User: What chemical problem does this site pose for an antibody? The target is a bacterial polymerase nucleotidyl transferase domain-containing protein.

Target sequence: MKQTIINKLREFFTLQPVEKVWIFGSYSRGEESKESDIDILVRFDKSANVTLFKYISIVNALQSLLRKKIDLVEEGQLKDFAKDSAEQDKILIYERKA

Starting Fv, heavy chain (HC) and light chain (LC): VH: QVQLQQSDAELVKPGASVKISCKASGYDLVYFSMHWVKQKPEQGLEWIGYIYPAEGSIKYNEKFKGKATLTADKSSSTAYMQLNSLTSEDSAVYFCKMSGPSYWGQGTTLTVSS VL: DIVMTQSQKFMSTSLGNRVSVTCKASQNIGDRLAWFQQKPGQSPKTLIYSASYRASGVPDRFTGSGSGTDFTLTINNVQSEDLAEYFCQQFKNYPWTFGGGTKLEIK

In silico complex, binder last:
Amino acid sequence: MKQTIINKLREFFTLQPVEKVWIFGSYSRGEESKESDIDILVRFDKSANVTLFKYISIVNALQSLLRKKIDLVEEGQLKDFAKDSAEQDKILIYERKA
Amino acid sequence: QVQLQQSDAELVKPGASVKISCKASGYDLVYFSMHWVKQKPEQGLEWIGYIYPAEGSIKYNEKFKGKATLTADKSSSTAYMQLNSLTSEDSAVYFCKMSGPSYWGQGTTLTVSS
Amino acid sequence: DIVMTQSQKFMSTSLGNRVSVTCKASQNIGDRLAWFQQKPGQSPKTLIYSASYRASGVPDRFTGSGSGTDFTLTINNVQSEDLAEYFCQQFKNYPWTFGGGTKLEIK
């Protein structure tokens, strides 16, 4: 997984209403191709009222920033059969510190 | 690579208005907030405000309300700051700054002189 | 408004030394602090965001630490190109505010 992608994600999320951000899927395992989506797991701030509009805004910004297709998934919204795989390979890339 | 290109230096008379531009290349400005910062020698940096075109939001530092007006043109990926009723206190270098990731424009020097 | 104080306006050091630039916030800002470098005649460059993360392309000899009200930018193995002014900035509350700056001189 490229450190340049991690750095861009961290710098982007520092100004977003998030507590934690992970990468999972092929990018976390080092198995990505140039056609691979970047799978991102996010925990939003409890006090944030993240609307669908804000969610789409984040996805669009990330796709513009990284020039890759982004799959943004909120923590707890993964389908049951995908949860174990994501938990095994997720890598914490950003954490808001108090 | 993202680059922020600001308009050229301005020399203007008191009472005039100016409009400083900041064109983003490499990213679509509409998806990011654009901030403006004033720098005077020996007085440091002051945050003027931001515009976030995707969310239709604008915020001003109270100190600059009525002095500065922030706009953006989504189709040209260009942000603008208009400064009104200029006085010598407005002479400074003005920067645009994209946030998350952080990129700075090269600065636009404004000189207000009679 | 949150006041950001950099108590040292000037610092002087030699090549290879370690220096620490300090910044104090007038109230708790968590980790919502950034550090900028400005070389003479240039625009600012972001070094550190969220108190401790290095921006892309910033050498690892620059480190940020602290949270709450007390923050430090540490420059290890100071190089001649580190001649610059260093500013902290809080982004916890609007208006965003900057420290007064610390000018680093290299002997």
């Amino acid at each position: 997984m490229k450190q340049t992608i991690i750095n861009k994600l961290r710098e982007f999320f520092t100004l977003q209403p998030v507590e934690k951000v992970w990468i999972f899927g092929s990018y976390s395992r080092g198995e990505e191709s140039k056609e691979s989506d970047i799978d991102i797991l996010v925990r939003f701030d409890k006090s944030a009222n993240v609307t669908l509009f804000k969610y789409i805004s984040i996805v669009n910004a990330l796709q513009s920033l990284l020039r890759k297709k982004i799959d943004l998934v909120e923590e707890g919204q993964l389908k049951d059969f995908a949860k174990d795989s994501a938990e095994q390979d997720k890598i914490l890339i950003y954490e808001r510190k108090a | 690579q993202v680059q922020l290109q600001q308009s050229d230096a301005e020399l203007v008379k008191p009472g005039a208005s100016v409009k400083i531009s900041c064109k983003a290349s490499g990213y679509d400005l509409v998806y990011f907030s654009m901030h403006w910062v004033k720098q005077k020698p020996e007085q440091g940096l002051e945050w003027i405000g931001y515009i976030y075109p995707a969310e239709g939001s604008i915020k001003y530092n109270e100190k600059f309300k009525g002095k500065a007006t922030l706009t953006a043109d989504k189709s040209s990926s260009t942000a603008y700051m208009q400064l009104n009723s200029l006085t010598s206190e407005d002479s400074a270098v003005y920067f645009c700054k994209m946030s998350g990731p952080s990129y700075w424009g090269q600065g636009t020097t404004l000189t207000v002189s009679s | 408004d949150i006041v950001m104080t950099q108590s040292q306006k000037f610092m002087s050091t030699s090549l290879g030394n370690r220096v620490s630039v300090t910044c104090k916030a007038s109230q708790n800002i968590g980790d919502r602090l950034a550090w900028f470098q400005q070389k003479p005649g240039q625009s600012p460059k972001t070094l550190i965001y969220s108190a401790s993360y290095r921006a892309s392309g910033v050498p690892d000899r620059f480190t940020g630490s602290g949270s709450g009200t007390d923050f430090t930018l540490t420059i290890n193995n100071v190089q001649s190109e580190d001649l610059a002014e260093y500013f902290c900035q809080q982004f916890k509350n609007y208006p965003w505010t900057f420290g007064g700056g610390t000018k680093l001189e290299i002997k």

Advisor: The site mixes greasy and charged groups. The target's helices present F12, L15 and L65 along with R10, E11 and K54, and its tail carries Y94, E95, R96 and K97. A binder has to cover nonpolar surface while leaving polar groups a partner or access to water. Every structure and binding outcome here is computed, not measured. Numbering runs sequentially along each chain, and the baseline is the best design so far, initially this Fv.

User: Is predicted binding better after Y to E at LC position 53, or not?

Advisor: Not. It's far worse. In CDR-L2, Y53 rests against target R10 and Y94 and hydrogen-bonds to the E95 backbone. With glutamate, no reliable bound structure emerges. A possible attraction to R10 apparently cannot replace the ring.

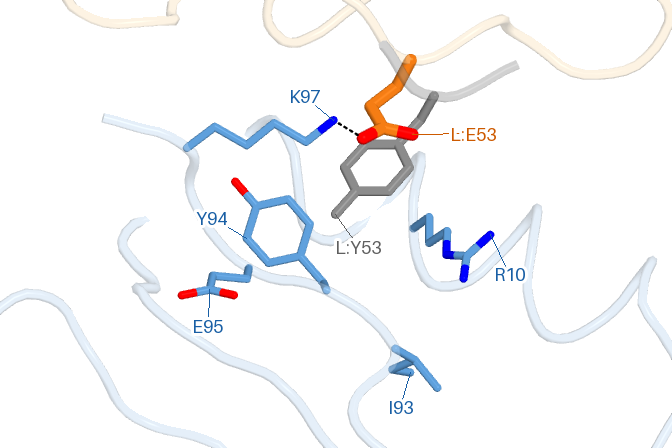
LC Y to E at position 53 near target R10, Y94 and E95, with the old side chain gray, the new one orange and target residues blue. Each close-up shows one of several predicted models, with close polar atoms joined by dashes; a bond that most other predictions lack is treated as absent in the text.

User: Is the design with Y to F at HC position 31 predicted to bind worse than the baseline?

Advisor: No, they're comparable. Either ring in this CDR-H1 position lies against target N60 and A61, so the hydroxyl seems dispensable here. HC E55 adds packing with target K54, but the baseline stays.

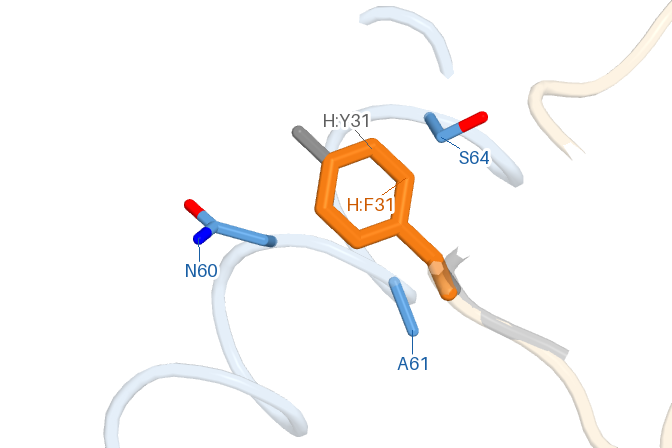
HC Y to F at position 31, with target N60, A61 and S64.

User: Could E to D at HC position 55 give a tighter hold?

Advisor: No, the predicted hold stays similar. The shorter CDR-H2 acid still touches target F53 but loses the salt bridge to K54. That bridge probably contributes little, as is common for ion pairs exposed to water.

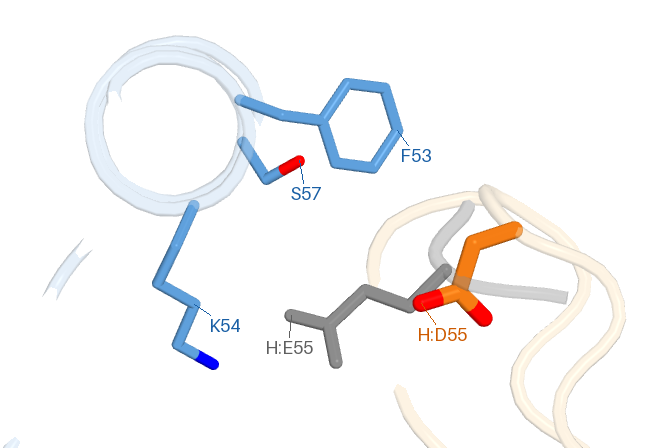
HC E to D at position 55, with target F53, K54 and S57.

User: Would R to P at LC position 32 be a step backward?

Advisor: Yes, predicted binding worsens. R32 in CDR-L1 lies against target R96 despite their shared positive charge. Proline removes that repulsion, yet the complex cannot be modelled with confidence. Lost packing or a constrained loop backbone could be responsible.

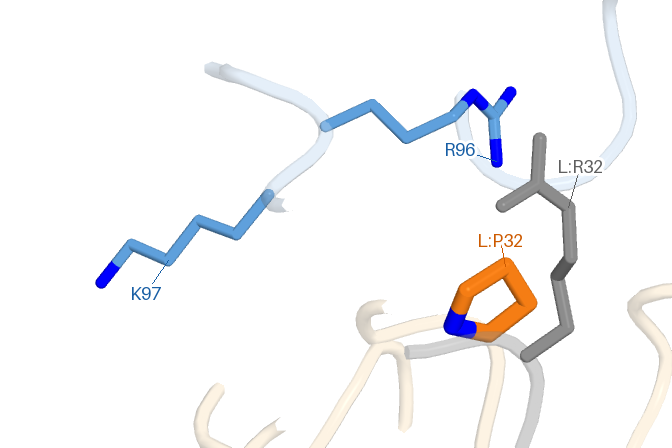
LC R to P at position 32, with target R96 and K97.

User: Does A to D at HC position 54 improve predicted binding?

Advisor: No, it's essentially unchanged. The CDR-H2 alanine only grazes target F53 and S57, whereas aspartate hydrogen-bonds to S57. Elsewhere, LC R32 gains hydrogen bonds to target Y94 and the T14 backbone, while LC D31 loses its salt bridge to target R96. These changes may offset one another.

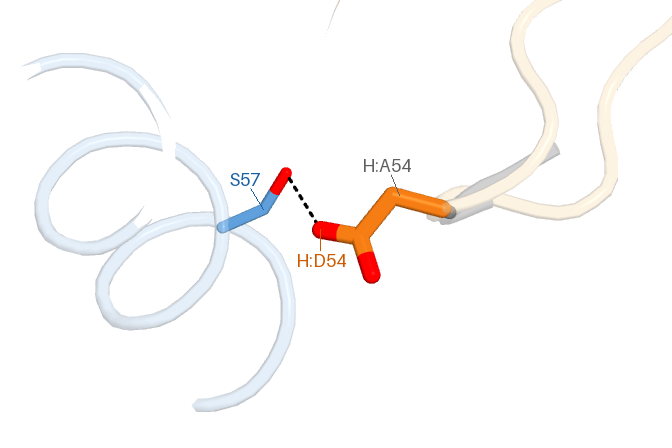
HC A to D at position 54, with target S57.

User: Does the design with Y to I at LC position 53 fall below the baseline?

Advisor: Yes, far below in the prediction. No dependable complex replaces the one with tyrosine against target R10 and Y94. Since both an acid and a branched hydrocarbon fare badly, the position probably needs a flat aromatic face.

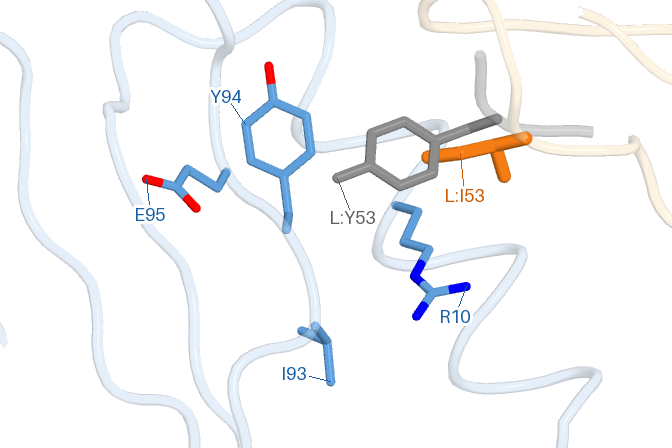
LC Y to I at position 53, with target R10, I93, Y94 and E95.

User: Could D to N at LC position 31, together with Y to F at LC position 53, tighten the hold?

Advisor: No, the predicted hold is much looser. D31 in CDR-L1 forms a salt bridge with target R96, touches K97 and hydrogen-bonds to its backbone. This design removes both that charge and the Y53 hydroxyl, and its placement becomes uncertain. Neither mutation can be blamed separately.

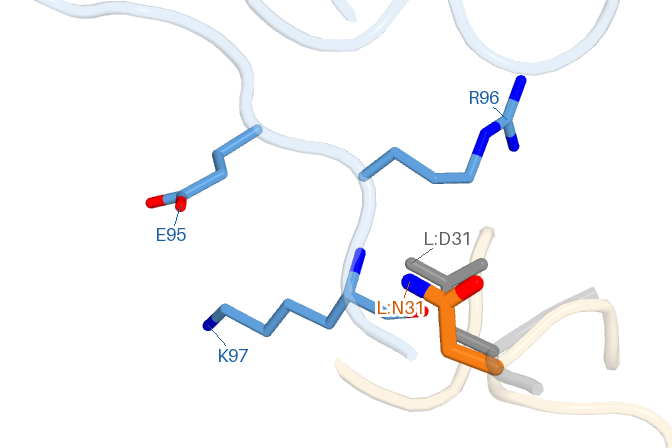
LC D to N at position 31, laid onto the earlier design's pose, with target E95, R96 and K97.

User: Would P to L at HC position 101, plus D to N at LC position 31, be a setback?

Advisor: Yes, predicted binding worsens sharply. P101 in CDR-H3 sits against target E11 and L65, and the double mutant has no trustworthy bound model. Leucine might crowd the site or loosen the loop, but the missing LC charge could equally matter.

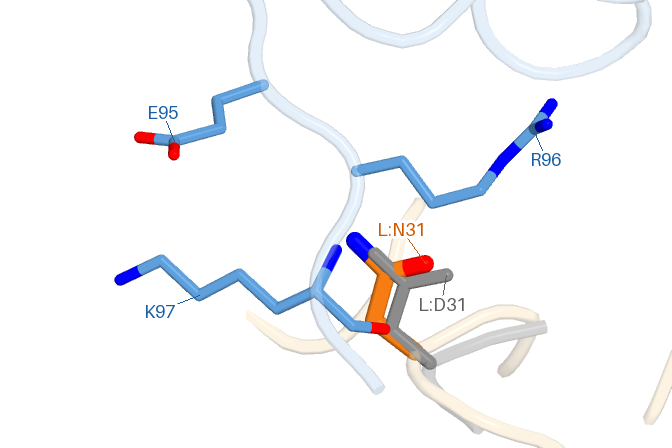
LC D to N at position 31, with target E95, R96 and K97.

User: Is predicted binding better after R to Q at LC position 32 and S to A at LC position 52?

Advisor: No, it's far worse. R32 lies along target R96, while S52 in CDR-L2 just brushes K97. The new complex is too uncertain to read. The mutations aren't separated, but removing the like charge has again brought no benefit.

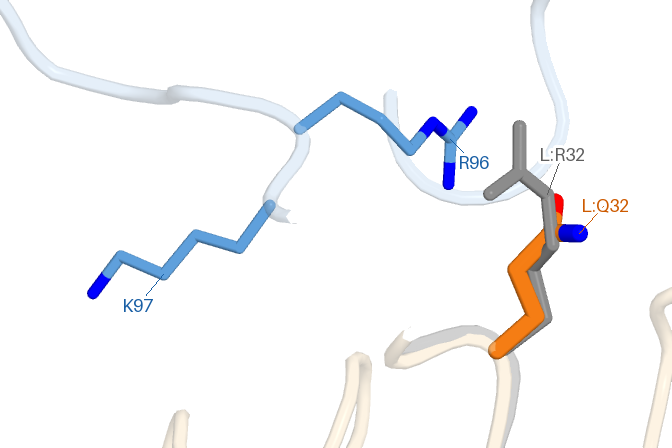
LC R to Q at position 32, laid onto the earlier design's pose, with target R96 and K97.

User: Is the design with F to M at LC position 91 worse than the baseline?

Advisor: No, they're predicted to be comparable. The CDR-L3 ring presses on target L15, which methionine hardly reaches. LC R32 gains hydrogen bonds to target T14 and Y94, perhaps compensating, although the links from LC D31 to target R96 and LC Y53 to target E95 disappear. The starting Fv remains the baseline.

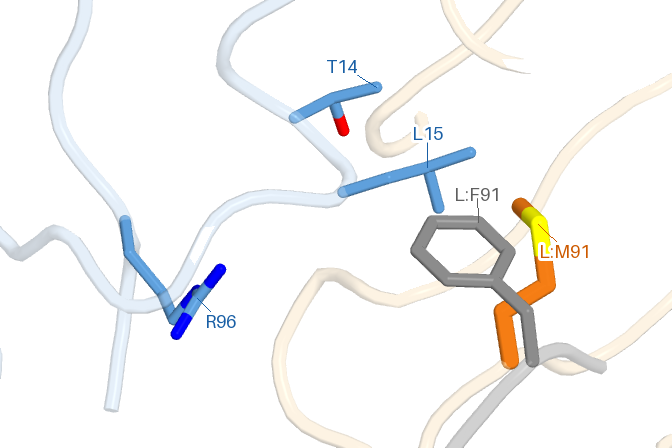
LC F to M at position 91, with target T14, L15 and R96.

User: Could S to G at HC position 99, with Y to F at LC position 53, give a tighter hold?

Advisor: Yes, a tighter hold is predicted, and both mutations carry forward. Glycine in CDR-H3 only skims target L15, as serine does. LC F53 keeps a ring on target R10, without the E95 hydrogen bond or steady Y94 contact.

HC Y31 gains packing with target S57 and a hydrogen bond to N60, and HC P101 reaches target F12. HC G26, Y27 and E55 lose contacts with target R67, L65 and F53, respectively. Glycine may let the loop resettle, but neither mutation earns the credit alone. F53 being tolerated here does cast suspicion on LC N31 in their earlier pairing.

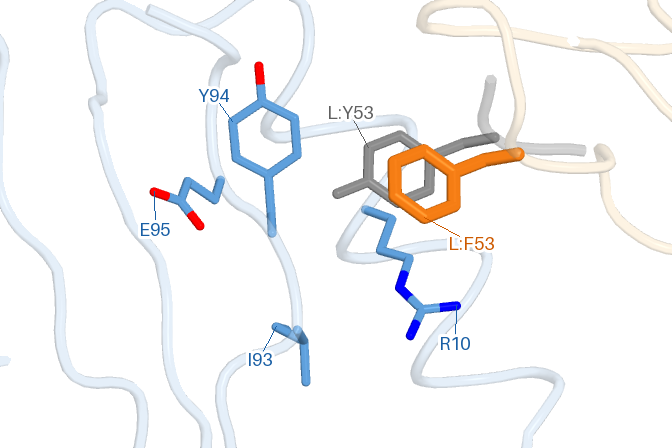
LC Y to F at position 53, with target R10, I93, Y94 and E95.

User: Would D to S at HC position 28 be a step backward?

Advisor: Yes, predicted binding worsens. D28 in CDR-H1 makes a backbone hydrogen bond with target S64, which serine scarcely contacts. HC G26 and Y27 gain contacts, but HC Y31 loses its links to target S57 and N60, and HC F32 leaves target L65. Aspartate may help position the whole loop.

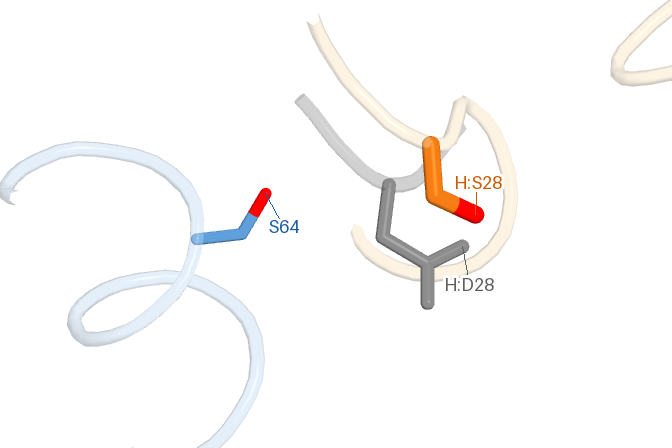
HC D to S at position 28, with target S64.

User: Is predicted binding better after Y to R at HC position 103, or not?

Advisor: Not. It's worse. This CDR-H3 tyrosine only grazes target K8, and arginine finds no lasting partner. Despite some gains elsewhere, HC D28 and Y31 lose their hydrogen bonds to target S64 and N60. Positive charge near K8 may be unwelcome, or the ring may support the loop.

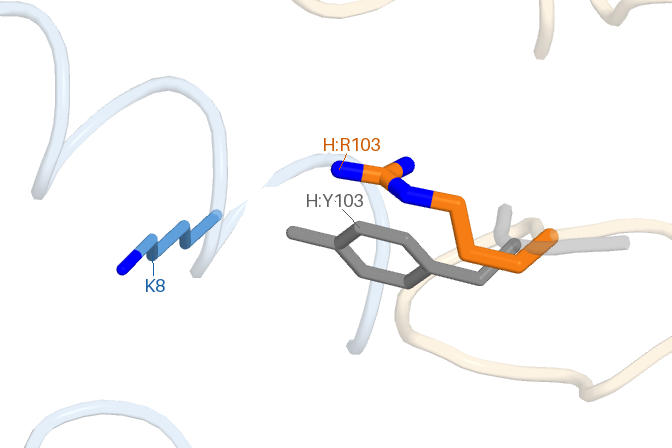
HC Y to R at position 103, with target K8.

User: Is the design with D to S at LC position 31 predicted to trail the baseline?

Advisor: Yes, it's worse. Serine keeps a hydrogen bond to the target K97 backbone but loses the packing against that residue, and LC Y49 loses contact with target T14. This baseline already lacks the R96 salt bridge, so aspartate probably offers fit and general attraction to the basic tail.

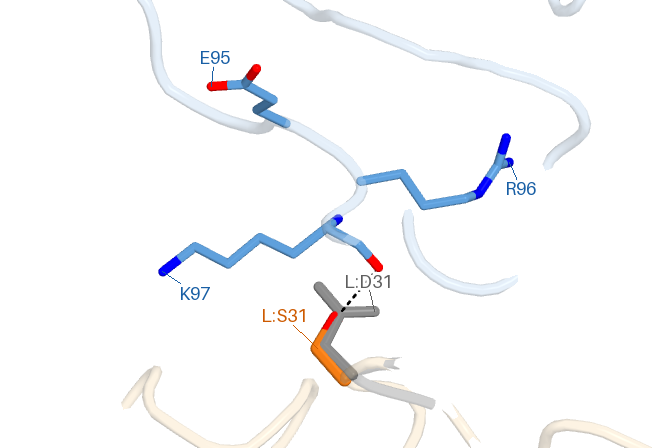
LC D to S at position 31, with target E95, R96 and K97.

User: Could G to P at HC position 99 tighten the hold?

Advisor: No, the predicted hold is far looser. Glycine has little contact with target L15 to lose, yet proline leaves no credible bound arrangement. Contacts don't explain this. Proline may forbid a backbone shape that both serine and glycine allow.

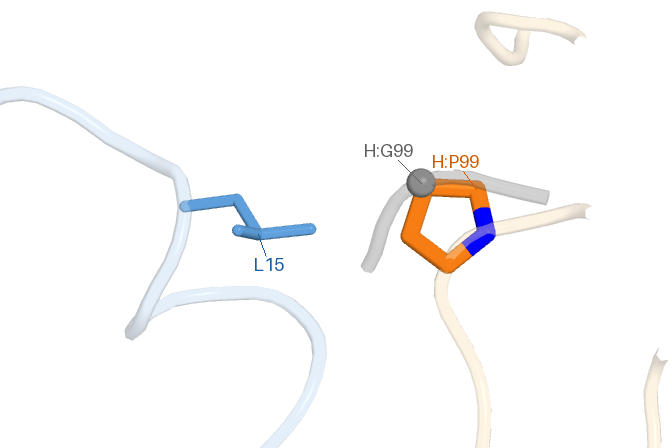
HC G to P at position 99, with target L15.

User: Would G to M at HC position 100 be a step backward?

Advisor: No, it's a predicted step forward and becomes the baseline. The CDR-H3 glycine only brushes target E11, F12 and L15, while methionine nestles against E11, F12 and L65. Its flexible, nonpolar side chain probably fills unused space. HC P101 shifts from target F12 and L65 to E11 and T14, and HC S102 adds a hydrogen bond to target E11.

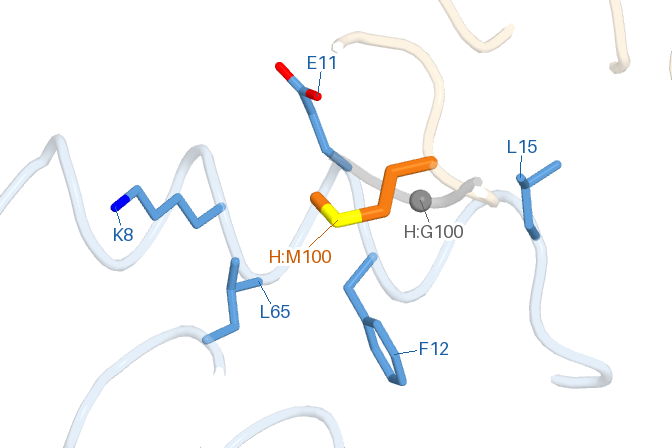
HC G to M at position 100, with target K8, E11, F12, L15 and L65.

User: On this baseline, is predicted binding better after P to L at HC position 101 and D to N at LC position 31?

Advisor: No, it's far worse, as before. P101 now touches target E11 and T14, and D31 holds target K97. With both replaced, no convincing complex appears. Every design containing LC N31 fares badly, but it is never tried alone.

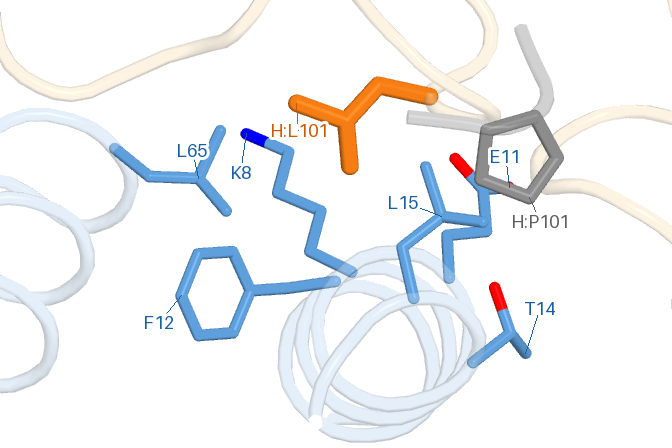
HC P to L at position 101, with target E11, F12, T14 and L15.

User: Which design is best overall?

Advisor: The one combining HC S to G at position 99, HC G to M at position 100 and LC Y to F at position 53. It is predicted to bind far better than the start, with moderate confidence in the modelled interface.

Final Fv: VH: QVQLQQSDAELVKPGASVKISCKASGYDLVYFSMHWVKQKPEQGLEWIGYIYPAEGSIKYNEKFKGKATLTADKSSSTAYMQLNSLTSEDSAVYFCKMGMPSYWGQGTTLTVSS VL: DIVMTQSQKFMSTSLGNRVSVTCKASQNIGDRLAWFQQKPGQSPKTLIYSASFRASGVPDRFTGSGSGTDFTLTINNVQSEDLAEYFCQQFKNYPWTFGGGTKLEIK

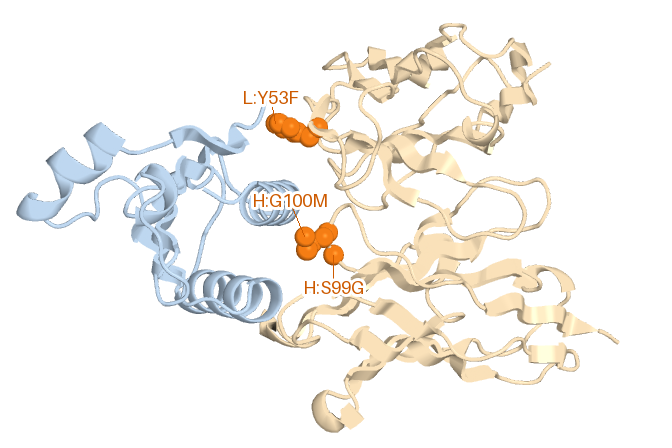
The whole final complex, with the target pale blue, the binder pale orange and side chains that differ from the start as orange spheres.

User: What does this target want from a binder?

Advisor: The predictions favor nonpolar cover for target F12 and L65, from methionine at HC 100 and the ring of HC F32. LC F91 and W96 cover target L15, though methionine is tolerated at 91. Target R10 and Y94 suit an aromatic ring at LC 53, with LC Y49 spanning target R10, E11 and T14.

Around these, the predictions favor aspartate at HC 28 by target S64, and aspartate at LC 31 and arginine at LC 32 by the target's tail. HC S102 and LC S50 supply hydrogen bonds to target E11 and T14. The conservative mutations at HC 31 and 55 matter little.

They favor keeping HC 99 small and flexible, HC 103 as tyrosine and, less certainly, HC 101 as proline. Avoid proline at HC 99 or LC 32, glutamate or isoleucine at LC 53, and removing the acid at HC 28 or LC 31.